# Reviewing a nanobody against a cyanobacterial DUF2808 protein

A phenylalanine just past a pair of loop prolines was the landmark of this site, and the starting nanobody gathered part of its CDR3 around it. The target was a DUF2808 domain-containing protein from Cyanobacteriota, possibly just one domain of it. Nothing here was measured: the structures were predicted, and every binding outcome was inferred from them.

Target sequence: MAIAPAPAQAPTAGWKEVRGRGVSVQLPASFEGGDLEGEMPEVLQRLRLLGQDFEPTVRAIETNRSSFLLYAFDRRRGNTGALTNLNVGAAKVPSNLPLATVVDLNIKELPKPFRVVSRQMQGDNQTTILKLESTIEAFRLSQLQYFIRRGNTVYVLTYTTERSEFVAREPVFRQSAATFRSE

Starting nanobody: DVQLVESGGGLVQPGGSLRLSCAYSGSFFFPYNIDWYRQAPGKERELVAGIHSEVGSGADSTNYADSVKGRFTISRDSAKNTVYLQMNSLKPEDTAVYYCNADRMYSGFAFEYWGQGTQVTVSS

Numbering runs sequentially along each chain, with no antibody scheme. Every edit was in the binder, and each trial was compared with the best design so far, called the reference.

## Trial 1: aspartate 103 to phenylalanine

Binding was evaluated for aspartate 103 to phenylalanine, which was predicted to neither help nor hurt. In CDR3, the aspartate had only grazed the target's Thr63 and Asn64. The ring rested against Asn64, but a polar helix surface probably offered it little hydrophobic burial. The starting design remained the reference.

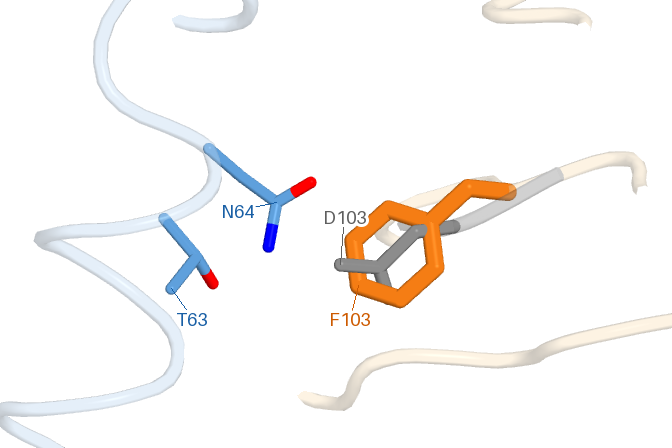
Aspartate 103 to phenylalanine beside Thr63 and Asn64, with the old side chain gray, the new one orange and target residues blue. Here and below, any dashes link polar atoms that lie close in one sampled model; the description keeps to bonds found in a majority of the models.

## Trial 2: phenylalanine 28 to threonine

The short version for phenylalanine 28 to threonine: better predicted binding. This CDR1 ring had lain against the target's Val93, Pro94 and Leu97, whereas threonine made no steady contact. However, the binder's Phe29 picked up target Val93 and Leu105, and its Phe30 reached Ala91. Removing one of three consecutive rings may have let the others settle. The edit was kept.

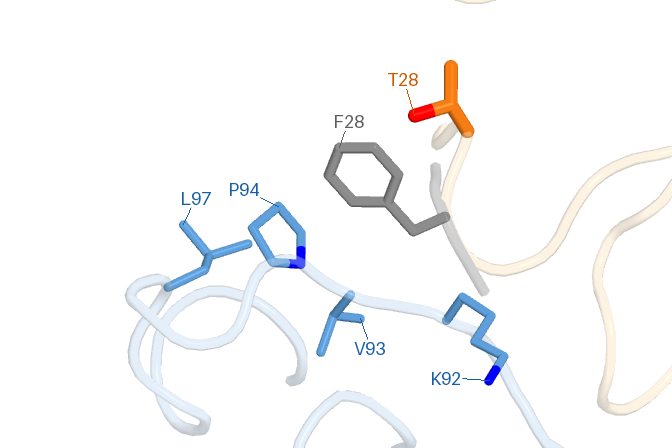
Phenylalanine 28 to threonine near target Val93, Pro94 and Leu97.

## Trial 3: methionine 105 to phenylalanine, serine 107 to glycine

In a word, the prediction for methionine 105 to phenylalanine with serine 107 to glycine was "better". Phe105 kept methionine's partners on the target, Ala60, Ile61, Asn64 and Phe68, where a rigid ring may have fitted more snugly. Gly107 gave up serine's hydrogen bond to target Gln143 and its close contact with Phe114. Neither CDR3 edit could be credited alone, and both were carried forward.

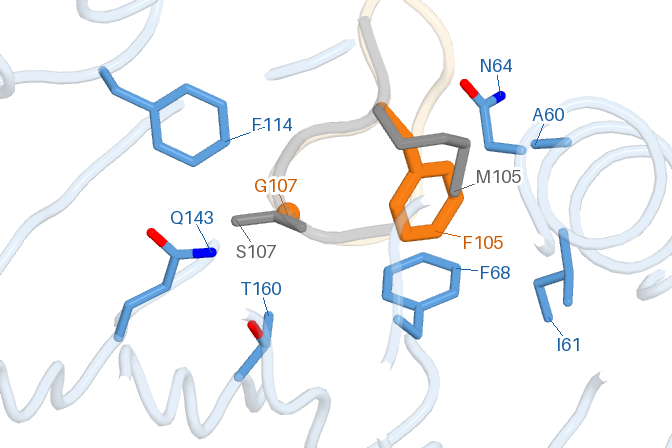
Methionine 105 to phenylalanine and serine 107 to glycine, with target Ala60, Ile61, Phe68, Phe114 and Gln143.

## Trial 4: glutamate 54 to isoleucine, tyrosine 106 to histidine, glycine 108 to asparagine

Glutamate 54 to isoleucine, tyrosine 106 to histidine and glycine 108 to asparagine were evaluated together and improved predicted binding. In CDR2, Ile54 shed both a salt bridge to target Arg21 and a like-charge approach to Glu37. His106 stayed against target Pro111 and Phe114, and hydrogen-bonded to Gln143 instead of Gln145. Where glycine had merely brushed target Thr57, Asn108 bonded to Asn85 and the Leu83 backbone. These polar matches plausibly helped, though their shares were unknown. All three edits entered the reference.

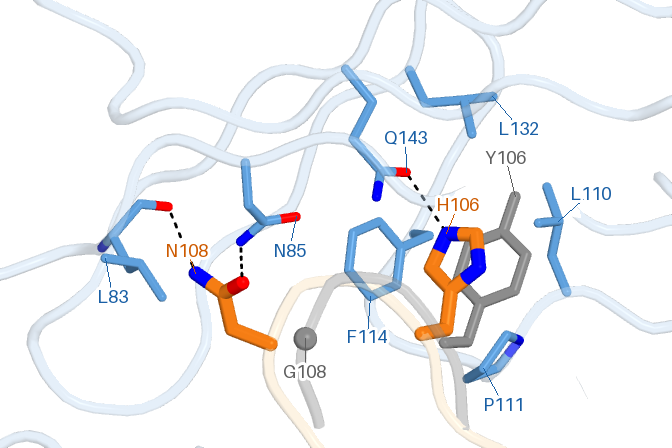
Tyrosine 106 to histidine and glycine 108 to asparagine, with target Leu83, Asn85, Pro111, Phe114 and Gln143.

## Trial 5: serine 53 to threonine, histidine 106 to glycine

The short version for serine 53 to threonine with histidine 106 to glycine: far worse predicted binding. Thr53 lost the backbone hydrogen bond to target Ser66. Gly106 made a backbone bond to target Gln145, but had no side chain to cover Pro111 and Phe114 or reach Gln143. Either loss could have mattered, and the pair was dropped.

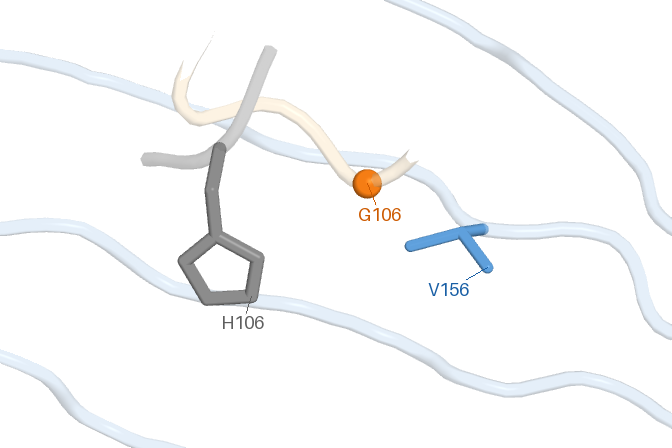
Histidine 106 to glycine, with the old binder laid onto the new pose and target Val156 drawn.

## Trial 6: asparagine 33 to tyrosine, histidine 106 to tyrosine

Summed up, asparagine 33 to tyrosine with histidine 106 to tyrosine was predicted to be far worse. The complex could not be placed reliably, so new contacts could not be read. Tyrosine had already been accommodated at 106, which cast suspicion on position 33 in CDR1. There, a large ring may have crowded target Asn64, Ser66 and Ser67, which asparagine only skimmed. Neither edit was kept.

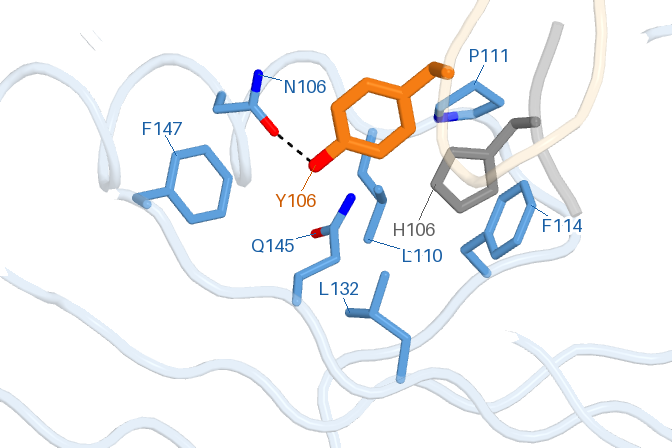
Histidine 106 to tyrosine, with target Leu110, Pro111, Phe114 and Gln145.

## Trial 7: serine 27 to tyrosine, phenylalanine 29 to methionine, phenylalanine 109 to tryptophan

Serine 27 to tyrosine, phenylalanine 29 to methionine and phenylalanine 109 to tryptophan together hurt predicted binding. Tyr27 traded a backbone hydrogen bond to target Glu109 for contact with Leu105. Met29 kept target Val93 but shifted from Pro94, Leu97 and Leu105 toward Ala91, Val102, Phe147 and Val154. Trp109 kept target Ile136 and Phe139 while exchanging Leu141 for the charged Glu137. No single cause stood out, and the reference was unchanged.

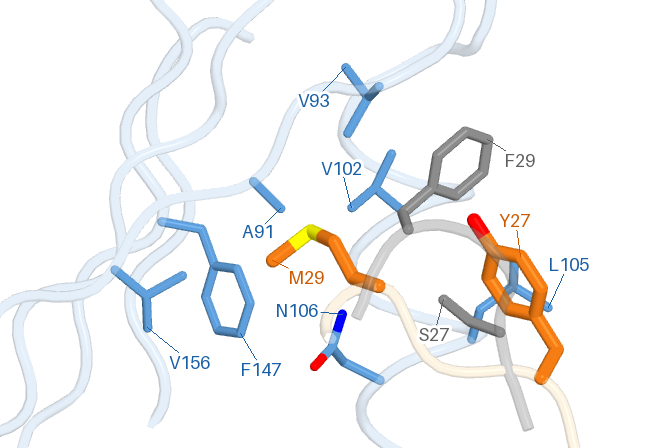
Phenylalanine 29 to methionine and serine 27 to tyrosine, with target Ala91, Val93, Val102, Leu105 and Phe147.

## Trial 8: glycine 56 to leucine, asparagine 108 to glycine

The short version for glycine 56 to leucine with asparagine 108 to glycine: no predicted change. In CDR2, Leu56 replaced a backbone hydrogen bond to target Ala90 with side-chain contact across Leu69, Ala90, Ala91, Lys92 and Thr153. Gly108 bonded to target Thr57 through its backbone but surrendered Leu83 and Asn85. A gain and a loss may have cancelled. The reference stayed.

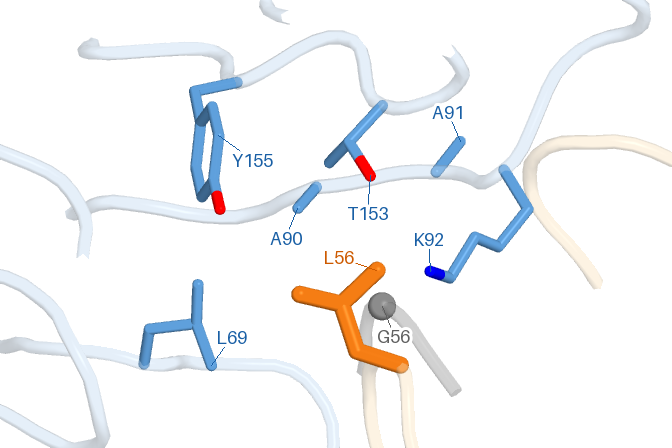
Glycine 56 to leucine, with target Leu69, Ala90, Ala91, Lys92 and Thr153.

## Trial 9: isoleucine 54 to valine, phenylalanine 109 to tyrosine

One word covered the prediction for isoleucine 54 to valine with phenylalanine 109 to tyrosine: neutral. Valine, like isoleucine, only grazed target Ser66. Tyr109 sat more loosely than phenylalanine had against target Phe139 and Leu141, and left Ile136. The contacts did not explain why that cost so little. Neither edit was adopted.

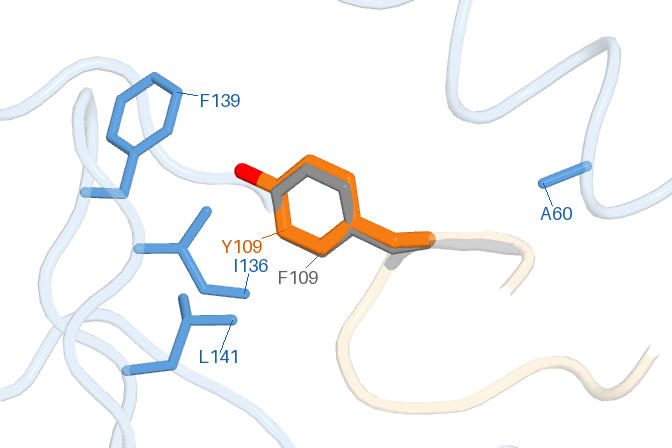
Phenylalanine 109 to tyrosine, with target Ala60, Ile136, Phe139 and Leu141.

## Trial 10: histidine 106 to tyrosine, alanine 110 to asparagine

Histidine 106 to tyrosine with alanine 110 to asparagine left predicted binding about the same. Tyr106 still covered target Pro111 and Phe114, added Leu110 and moved its hydrogen bond from Gln143 to Gln145. Either polar ring seemed to suit this mixed surface. Asn110 kept target Ala60 and bonded to Asn64, but the binder's Asp103 lost its own bond there. The reference stood.

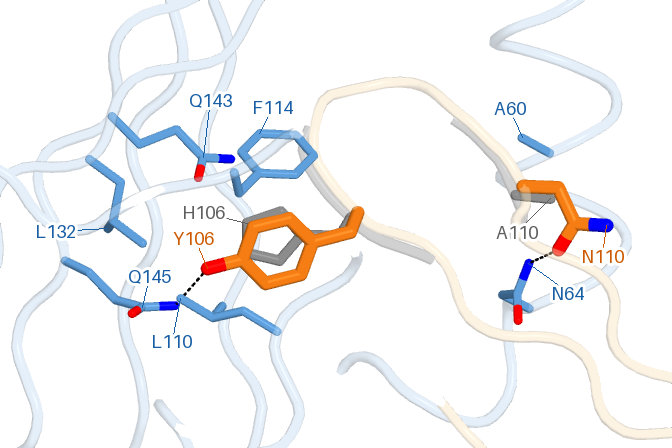
Histidine 106 to tyrosine and alanine 110 to asparagine, with target Ala60, Asn64, Phe114, Gln143 and Gln145.

## Trial 11: glycine 26 to tyrosine, histidine 106 to valine

The short version for glycine 26 to tyrosine with histidine 106 to valine: worse predicted binding. In CDR1, Tyr26 leaned on target Glu109, which glycine had only brushed. Val106 retained target Pro111 and Phe114 but could not hydrogen-bond to Gln143. Hydrophobic contact alone may have been insufficient there, although the lost glycine could also have been responsible. Both edits were discarded.

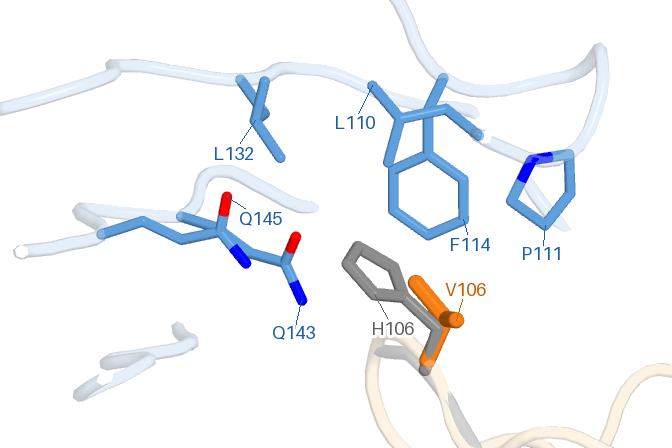
Histidine 106 to valine, with target Pro111, Phe114, Gln143 and Gln145.

## Trial 12: glycine 107 to glutamine

For glycine 107 to glutamine, the prediction came down to "far worse". Where glycine had made only faint contacts, glutamine touched target Leu110 and Phe114 and hydrogen-bonded to Gln143 and Gln145. But the binder's His106 lost Phe114 and its Gln143 bond, and Phe105 lost target Ile61. The long side chain apparently won its contacts by displacing its neighbours. Glycine stayed.

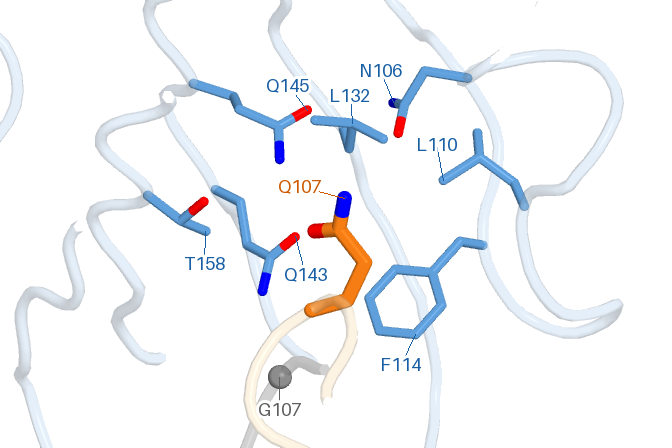
Glycine 107 to glutamine, with target Leu110, Phe114, Gln143 and Gln145.

## Trial 13: phenylalanine 29 to leucine, glycine 56 to leucine

Phenylalanine 29 to leucine with glycine 56 to leucine helped predicted binding. Leu29 kept target Val93 and Leu105 while releasing Pro94 and Leu97. Leu56 again exchanged the Ala90 backbone bond for contact with target Leu69, Ala90 to Lys92, and Thr153, this time with the binder's Asn108 retained. The binder's Ser27 and Asn33 also gained hydrogen bonds to target Glu109 and Asn64, respectively. The pair became part of the reference.

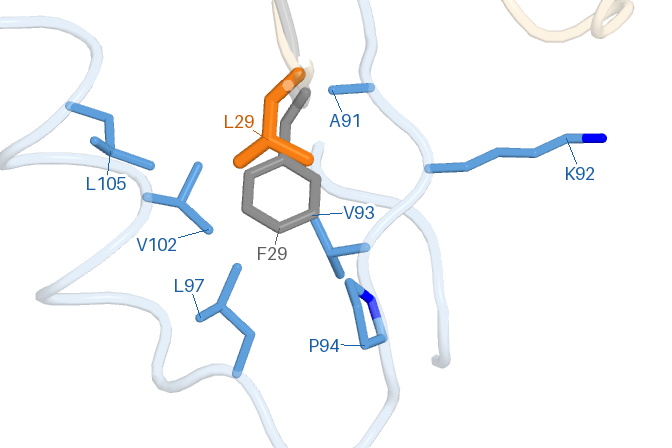
Phenylalanine 29 to leucine, with target Val93, Pro94, Leu97 and Leu105.

## Trial 14: isoleucine 54 to arginine, phenylalanine 105 to leucine

The short version for isoleucine 54 to arginine with phenylalanine 105 to leucine: weaker predicted binding. Arg54 formed a salt bridge with target Glu37 and sat closer to Ser66. Leu105 kept target Ala60 and Phe68 but lost Ile61 and a backbone bond to Asn64. The salt bridge may not have repaid a less complete fit at 105. Neither edit was kept.

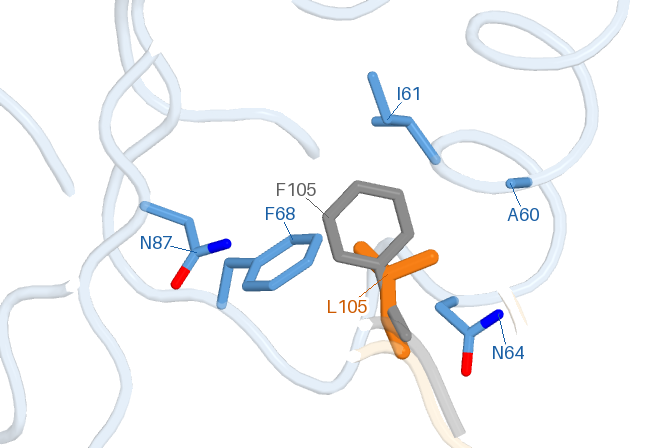
Phenylalanine 105 to leucine, with target Ala60, Ile61, Asn64 and Phe68.

## Trial 15: glycine 26 to arginine, histidine 52 to tyrosine

In a word, glycine 26 to arginine with histidine 52 to tyrosine was predicted to be worse. Arg26 only skimmed target Lys108 and Glu109, and Tyr52 in CDR2 stayed as loose against Thr63 and Ser66 as histidine had been. Meanwhile, the binder's Ser27 lost target Leu105 and its bonds to Glu109, suggesting that the neighbouring glycine had helped position it. The pair was dropped.

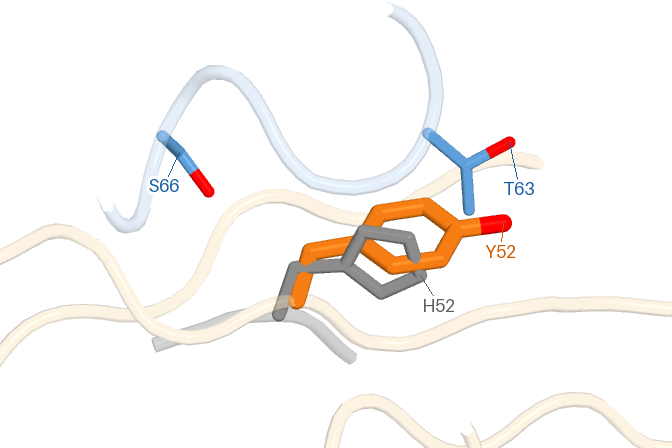
Histidine 52 to tyrosine, with target Thr63 and Ser66.

## Trial 16: leucine 56 to glutamine

Binding was evaluated for leucine 56 to glutamine, which was predicted to hurt. Glutamine kept target Leu69 and reached Arg21, but left Ala90, Ala91, Lys92 and Thr153. This lone edit suggested that the strand surface preferred leucine's nonpolar tip to an amide. Leucine remained.

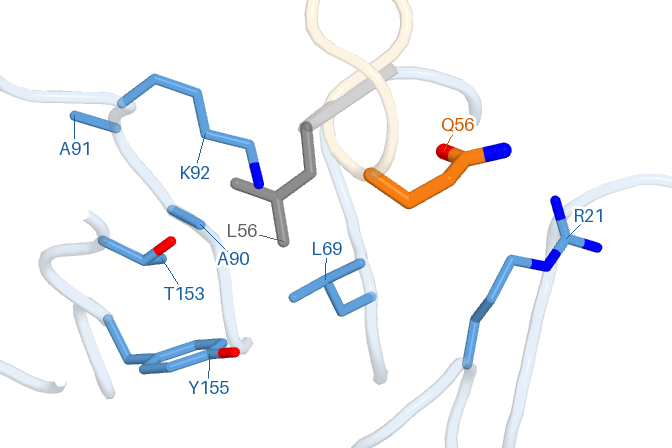
Leucine 56 to glutamine, with target Arg21, Leu69, Ala90, Lys92 and Thr153.

## Trial 17: phenylalanine 30 to tyrosine, leucine 56 to isoleucine, aspartate 103 to glutamate

The short version for phenylalanine 30 to tyrosine, leucine 56 to isoleucine and aspartate 103 to glutamate: far worse predicted binding. Tyr30 left target Val102 and Asn106 for Ala90, keeping Ala91. Ile56 held only target Leu69, perhaps because it branches nearer the backbone. Glu103 moved its hydrogen bond from target Asn64 to Thr63. The blame could not be divided, and all three were discarded.

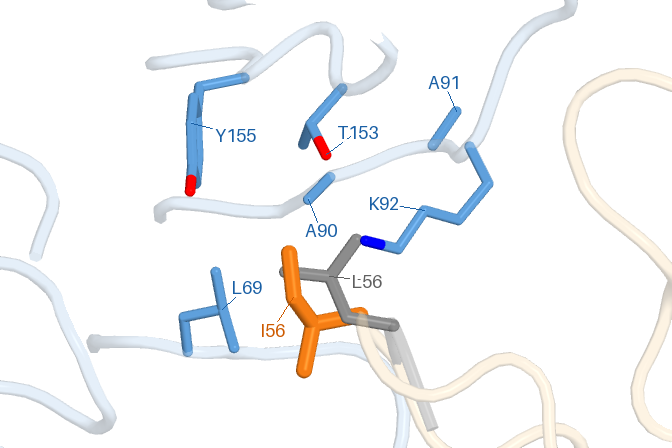
Leucine 56 to isoleucine, with target Leu69, Ala90, Ala91, Lys92 and Thr153.

## Trial 18: serine 27 to glycine, phenylalanine 30 to proline, phenylalanine 105 to asparagine

Summed up, serine 27 to glycine, phenylalanine 30 to proline and phenylalanine 105 to asparagine were predicted to be far worse. No dependable binding arrangement emerged. The edits removed the hydroxyl bonded to target Glu109, the ring against Ala91 and Val102, and the ring against Ile61 and Phe68. Losing them together probably left too little anchorage. The reference held.

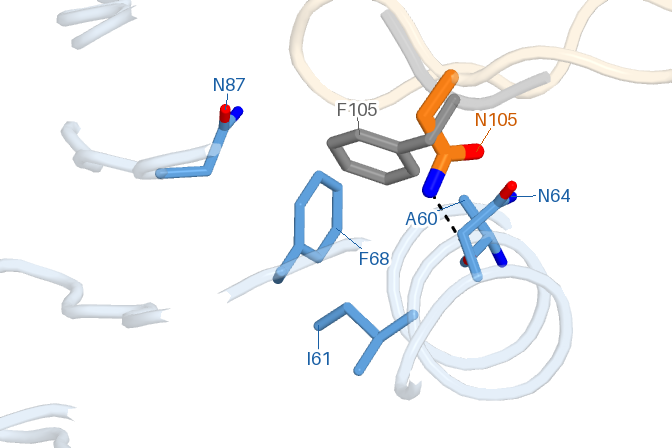
Phenylalanine 105 to asparagine, with target Ala60, Ile61, Asn64 and Phe68.

## The final design

The overall best came from trial 13. It was predicted to bind far better than the start, with a confidently modelled interface, and carried Thr28, Leu29, Ile54, Leu56, Phe105, His106, Gly107 and Asn108.

Final nanobody: DVQLVESGGGLVQPGGSLRLSCAYSGSTLFPYNIDWYRQAPGKERELVAGIHSIVLSGADSTNYADSVKGRFTISRDSAKNTVYLQMNSLKPEDTAVYYCNADRFHGNFAFEYWGQGTQVTVSS

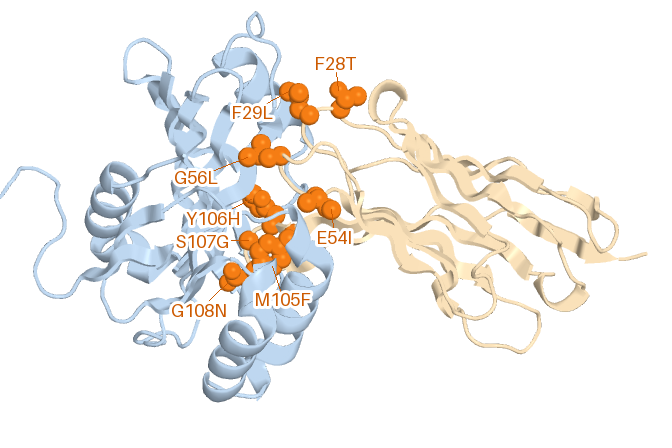
The final complex, with the target pale blue, the binder pale orange and the side chains that differ from the start as orange spheres.

## What this target wants from a binder

In CDR3, the predictions favored phenylalanine at 105 against target Ile61 and Phe68, and a polar ring at 106 that covered Pro111 and Phe114 while bonding to Gln143 or Gln145. They favored a small residue at 107 and asparagine at 108 for target Leu83 and Asn85. Binder Phe109 and Phe111 completed the hydrophobic contact around target Ile136, though tyrosine was tolerated at 109.

In CDR2, they favored leucine at 56 across the target's Ala90 to Lys92, with the backbones of binder Ser53 and Val55 bonded to target Ser66. In CDR1, they favored threonine over a ring at 28, nonpolar residues at 29 and 30 for target Val93, Val102 and Leu105, and Gly26 beside a Ser27 bonded to target Glu109.

The clearest things to avoid were glutamine at binder positions 107 and 56, each tested alone. Bulk at 26 or 33 and loss of the rings at 105 or 106 also accompanied poorer predictions, but only in combination with other edits. Added contacts were not favored when they displaced those already in place.